Reading a nanobody interface with CyaY

The starting design is a nanobody modelled against a strand-rich face of CyaY, an iron-sulfur cluster assembly protein from Gammaproteobacteria. All structures and outcomes here are computational predictions, not measurements.

Target sequence: MNDTSFELRAEQTLESIVEALEALEALDDTEIDLIDGVLTLEFDDGSQIIMNRQAAANQLWMASPDGPAHFDMRDDGWKNDKTGEDLADALGGALSRKLGSRVAIVI

Starting nanobody: QVQLVESGGGLVQPGRSLRLSCAASGYRVKFYFFAWYRQAPGKQRELVASIYNNGFTDYADSVKGRFTISRDNGKNTVYLQMNSLKPEDTAVYYCNVNPPDYWGQGTQVTVSS

Residues are numbered sequentially along each chain, not by an antibody scheme. The binder's CDR2 lies across target I50, A63 and P68, while CDR3 hydrogen-bonds to target N52 and Q54. Binder F33 in CDR1 and L47 in the framework meet target W61, and framework residues Y37 and W103 reach target A56.

Trial 1. What do S50Y and Y52Q in CDR2 do to the starting design?

Prediction: Binding is expected to weaken. Binder S50 grazes target W61, while binder Y52 rests against target I50 and A63 and hydrogen-bonds to target N52. The variant has no reliable placement, so added bulk and a lost ring are both possible causes.

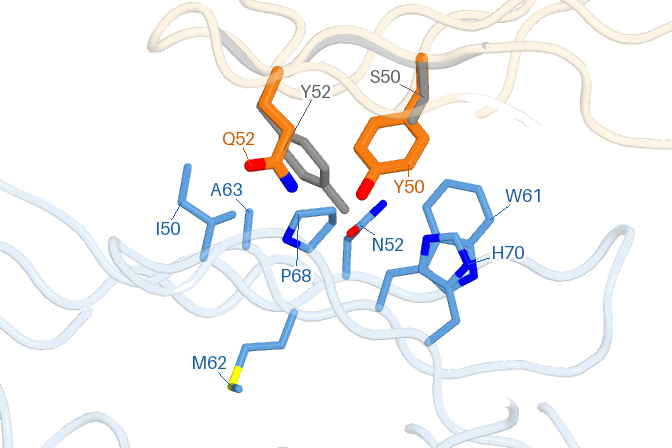
S50Y and Y52Q near target I50, N52, W61 and A63, with old side chains gray, new ones orange and target residues blue. The close-ups each come from a single predicted structure, whose polar contacts are dashed; the description keeps to bonds found in a majority of the models.

Trial 2. How do Y52S and N53L in CDR2 compare with the start?

Prediction: The variant ranks worse and cannot be positioned with confidence. Serine removes the ring covering target I50 and A63, which may matter more than replacing binder N53, only lightly in contact with target Q48 and I50.

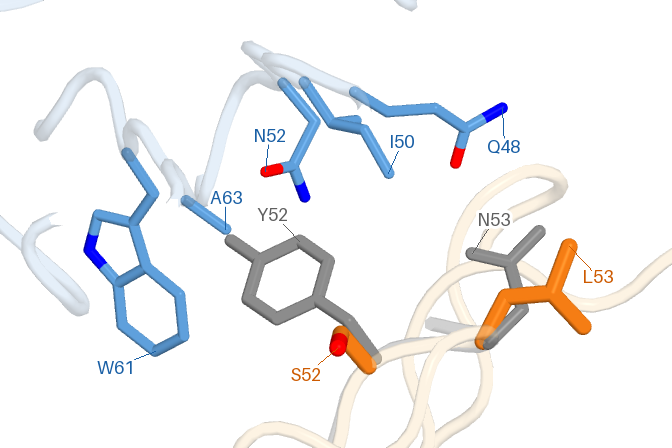
Y52S and N53L beside target Q48, I50 and A63.

Trial 3. What happens with F33N in CDR1 and N98P in CDR3?

Prediction: Predicted affinity falls, and the binding geometry becomes uncertain. Binder F33 lies against target Q54 and W61, and binder N98 hydrogen-bonds to target N52. Proline lacks both a polar side chain and a backbone NH, and it constrains the loop.

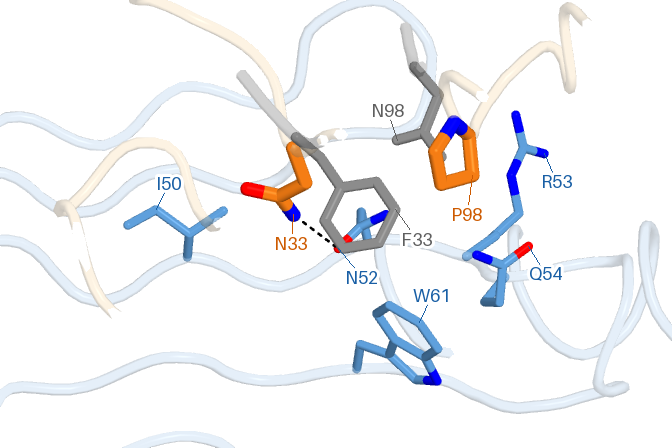
F33N and N98P with target N52, Q54 and W61.

Trial 4. What does F33N do alone?

Prediction: It ranks better and becomes the best design so far. Asparagine only brushes target N52, Q54 and W61, so extra contact at this position does not explain the gain. Perhaps the ring crowds the site. This also implicates N98P in the previous loss.

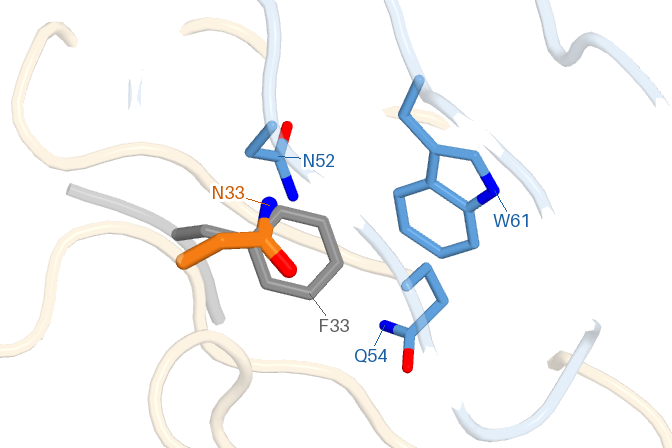
F33N facing target N52, Q54 and W61.

Trial 5. With F33N kept, what follows from Y32P in CDR1, D58V in CDR2 and N98R in CDR3?

Prediction: Predicted binding is much weaker, with no dependable pose. The mutations replace residues that touch target V38 (binder Y32), hydrogen-bond to target H70 (binder D58), and bond to target N52 and Q54 (binder N98). Their effects cannot be separated.

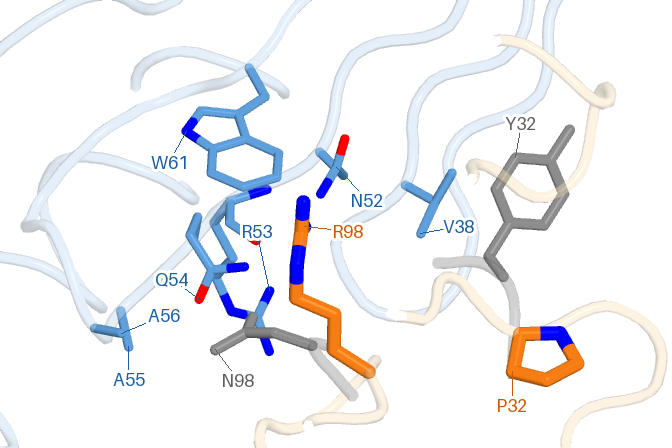
Y32P and N98R with target V38, N52 and Q54.

Trial 6. How does N33Y in CDR1 fare?

Prediction: It ranks far worse, and its placement is unresolved. Tyrosine puts a ring back where asparagine skims target N52, Q54 and W61. With both phenylalanine and tyrosine behind asparagine, the site appears to prefer a smaller side chain.

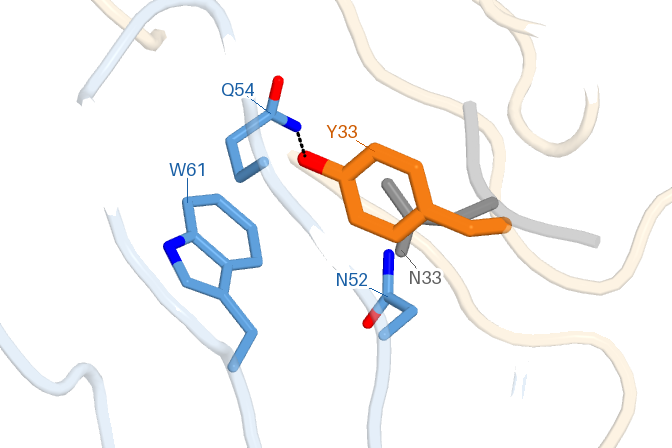
N33Y near target N52, Q54 and W61.

Trial 7. What is the effect of N96Q in CDR3?

Prediction: It is expected to reduce affinity sharply, and yields no trustworthy pose. Binder N96 makes only slight contact with target Q54, which hardly explains the loss. There may be no room for an extra methylene.

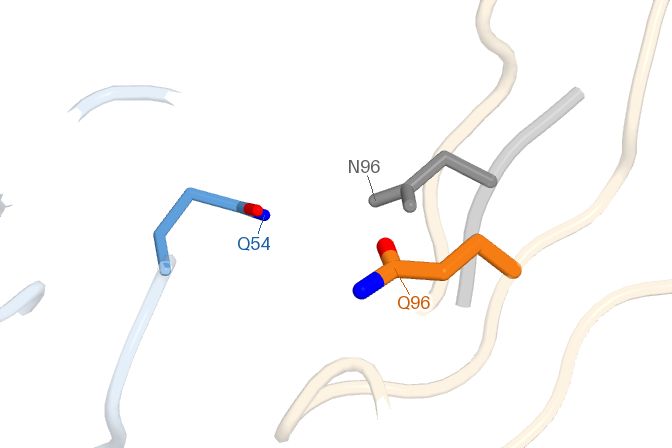
N96Q next to target Q54.

Trial 8. What comes of F31R in CDR1, Y52F in CDR2 and N98S in CDR3?

Prediction: Predicted affinity rises greatly, making this the best design so far. Binder F31 has no consistent partner, whereas arginine forms a salt bridge with target D33, bonds to the backbone of target I35 and lies along I35 and V38. Binder F52 gives up tyrosine's bond to target N52 but covers target I50, W61, M62 and A63, a largely nonpolar patch suited to a plain ring. Binder S98 keeps a bond to target Q54. No single mutation can be credited.

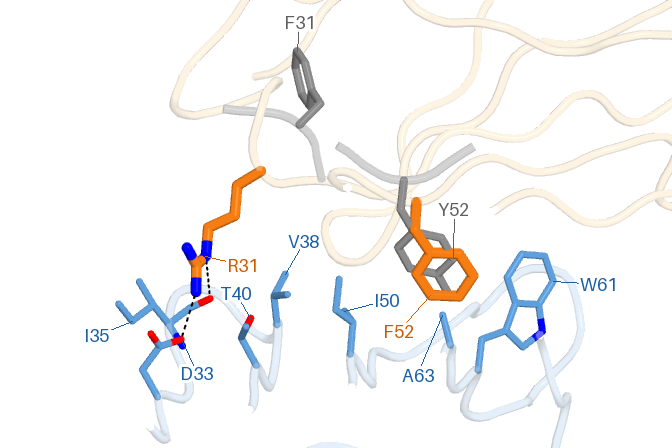
F31R and Y52F with target D33, I35, I50, W61 and A63.

Trial 9. Building on those mutations, what do N53A and F56I in CDR2 bring?

Prediction: Predicted binding is stronger, and both join the best design so far. Binder position 53 remains marginal to target I50. Isoleucine keeps phenylalanine's contacts with target A63 and S64 and adds G67 and P68, suggesting a better fit to this loop. Binder N54 gains bonds to the target backbone at Q48 and A63, and binder R31 swaps its bond to target I35 for one to T40, though binder Y32 loses contact with target D36 and V38.

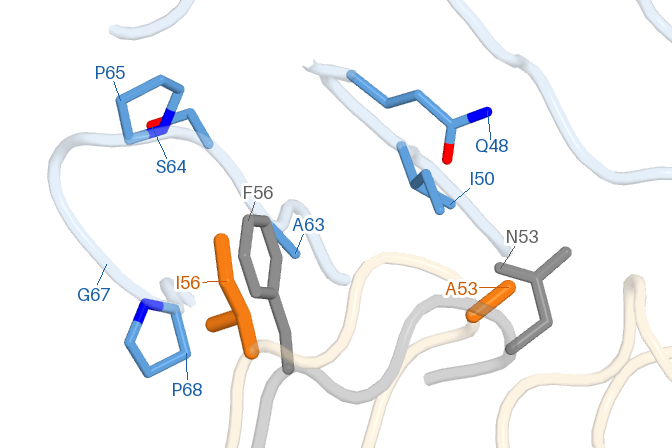
N53A and F56I with target I50, A63, G67 and P68.

Trial 10. How do T57F and D58V in CDR2 perform?

Prediction: The pair ranks far worse, without a credible pose. Binder T57 scarcely meets target P68, while binder D58 rests on it and bonds to target H70. Valine cannot make that bond, though the added ring may also contribute.

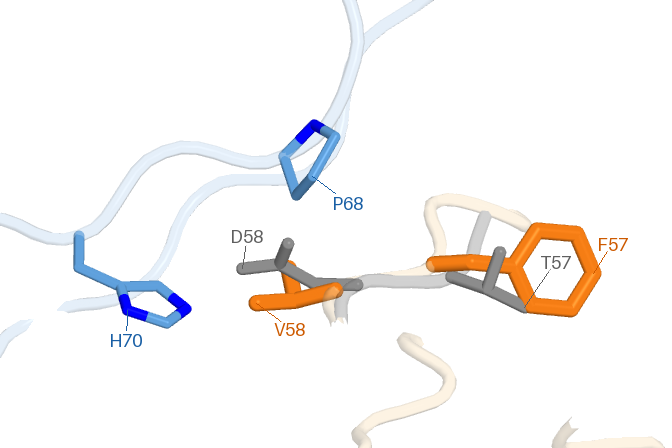
T57F and D58V near target P68 and H70.

Trial 11. What do F52H and I56L in CDR2 change?

Prediction: Predicted affinity falls steeply. The more polar histidine keeps target W61 and A63 but loses I50 and M62, and leucine loses target S64. Binder R31 also parts from target D33 and T40, and binder D58 from target H70. Poorer CDR2 packing may unsettle the wider interface.

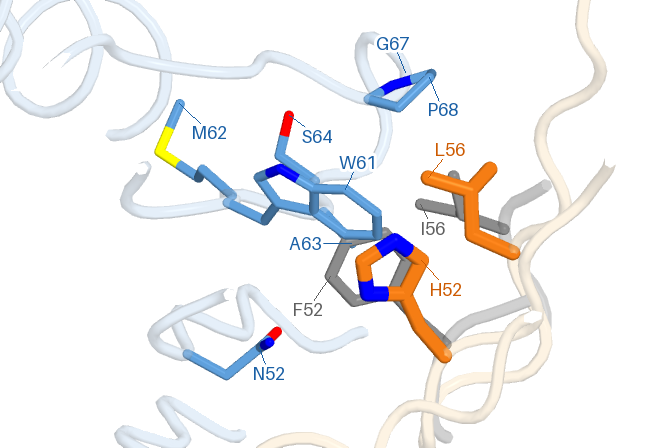
F52H and I56L with target W61, M62, A63 and S64.

Trial 12. What about R28Y in CDR1 with N96S and P99K in CDR3?

Prediction: These are expected to reduce affinity greatly. Binder position 28 loses faint contact with target I35 and D36, and serine drops binder N96's bond to target Q54. Lysine gains a salt bridge to target D36 but abandons proline's seat against target G37, V38, N52 and R53. The new charge pair apparently cannot offset the combined losses.

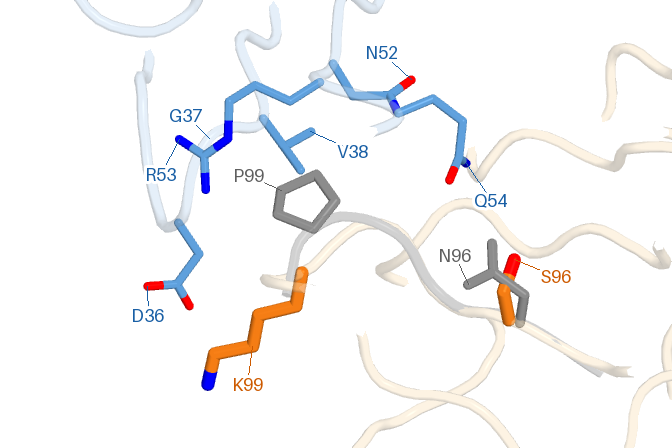
N96S and P99K with target D36, V38, N52 and Q54.

Trial 13. How does I56Y in CDR2 rank?

Prediction: It ranks far worse. Tyrosine retains target A63 and S64 but exchanges G67 and P68 for P65. Phenylalanine also misses those two residues, suggesting that rings suit this loop less well than isoleucine.

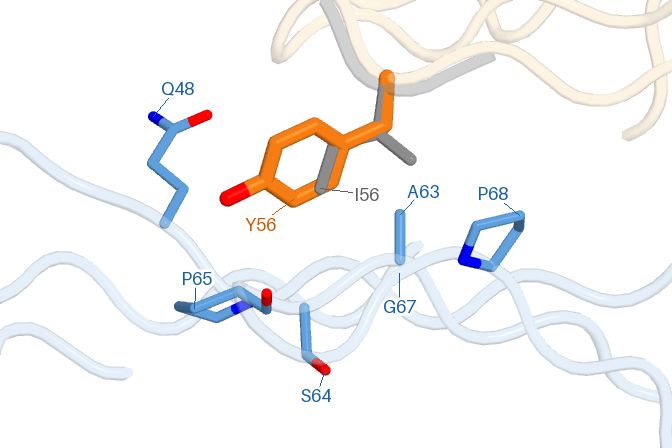
I56Y against target A63, P65, G67 and P68.

Trial 14. What results from F52L and N54Y in CDR2?

Prediction: Predicted binding is far weaker, and no convincing complex emerges. Leucine removes the ring over the target's I50 and W61 patch, while tyrosine replaces the compact binder amide at the site that bonds to target Q48 and A63. Either could be responsible.

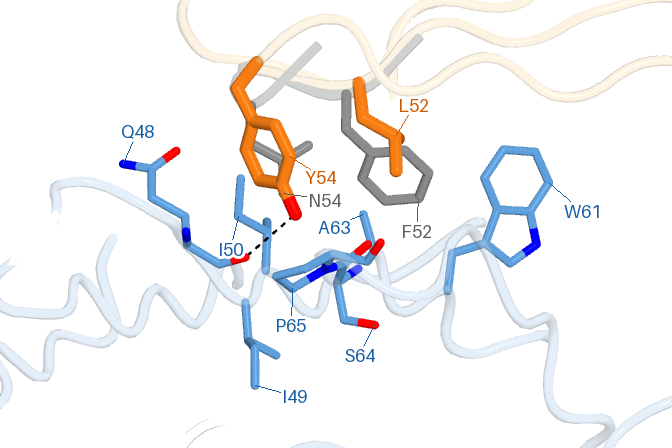
F52L and N54Y with target Q48, I50, W61 and A63.

Trial 15. What does I56V in CDR2 do?

Prediction: Predicted affinity is about unchanged, and isoleucine stays. Valine loses target S64 but keeps A63, G67 and P68, so a compact, beta-branched side chain seems sufficient.

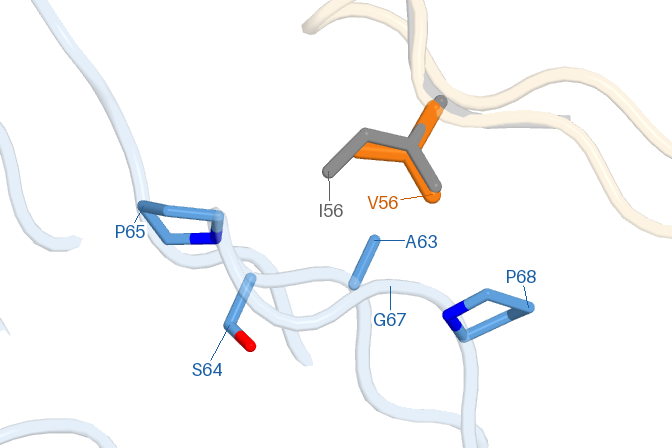
I56V beside target A63, S64, G67 and P68.

Trial 16. How do N54Y in CDR2 and P99Y in CDR3 fare together?

Prediction: They rank far worse, leaving the pose in doubt. Large rings replace binder N54, bonded to the target backbone, and binder P99, nestled among target G37, V38, N52 and R53. Crowding is plausible at either site.

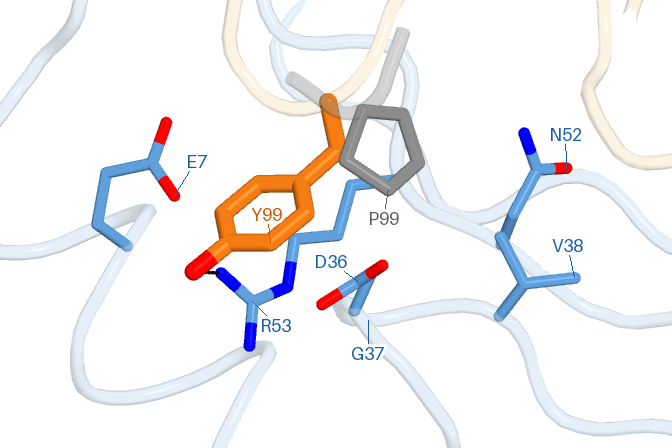
P99Y near target G37, V38, N52 and R53.

Trial 17. What is the effect of D58N in CDR2?

Prediction: Predicted affinity falls. The neutral amide still touches target P68 but loses the bond to target H70, suggesting that a carboxylate is the better partner. Binder R31 also loses target D33, I35 and T40, which the local change does not readily explain.

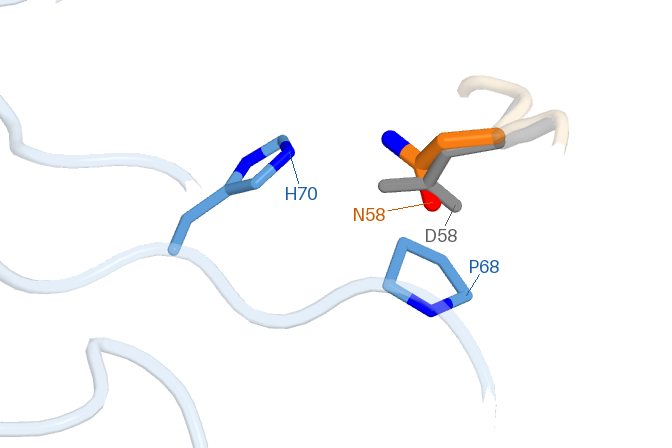
D58N with target P68 and H70.

Trial 18. What do A35P at the end of CDR1 and D58G in CDR2 produce?

Prediction: Binding is expected to be weaker. Proline reaches target W61, which alanine does not steadily contact, but glycine loses the bond to target H70 and most contact with P68. Binder R31 again loses its partners. The result fits a preference for aspartate, though proline may share the cost.

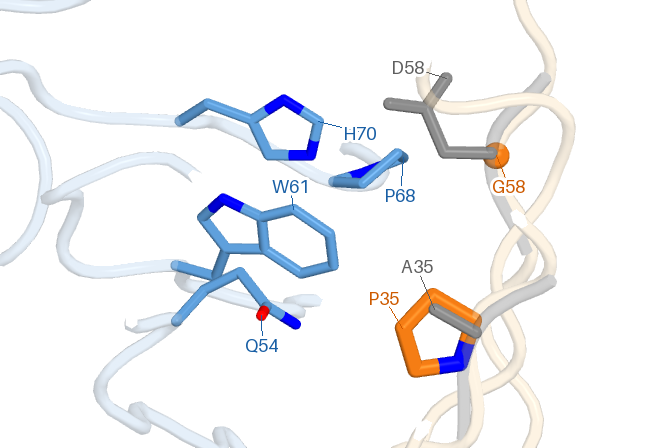
A35P and D58G with target W61, P68 and H70.

The overall best design comes from trial 9. It carries F31R, F33N, Y52F, N53A, F56I and N98S, ranks far better than the start and has a confidently predicted interface.

Final nanobody: QVQLVESGGGLVQPGRSLRLSCAASGYRVKRYNFAWYRQAPGKQRELVASIFANGITDYADSVKGRFTISRDNGKNTVYLQMNSLKPEDTAVYYCNVSPPDYWGQGTQVTVSS

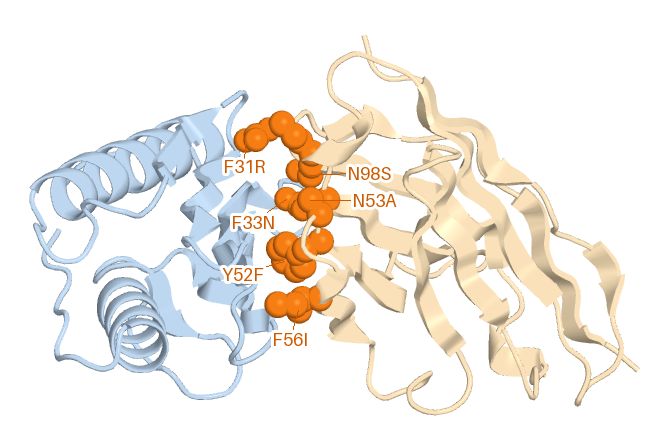
The final complex, with the target pale blue, the binder pale orange and side chains that differ from the start as orange spheres.

The predictions favor a binder with a nonpolar ring at position 52 over target I50, W61 and A63, and isoleucine or valine at 56 against target G67 and P68. Around these, they favor binder R31 pairing with target D33, binder D58 bonding to target H70, and binder N54 reaching the target backbone. Near target N52 and Q54 they favor compact binder residues: N33, N96, S98 and P99. Binder framework residues Y37, L47 and W103 retain their starting contacts.

The clearest things to avoid in the binder, each predicted to weaken binding on its own, are a ring at 33, tyrosine at 56, glutamine at 96 and a neutral amide at 58. Proline at 98 also looks unfavorable, while the preferences at 31, 52, 54 and 99 are less certain because they rest on combined mutations.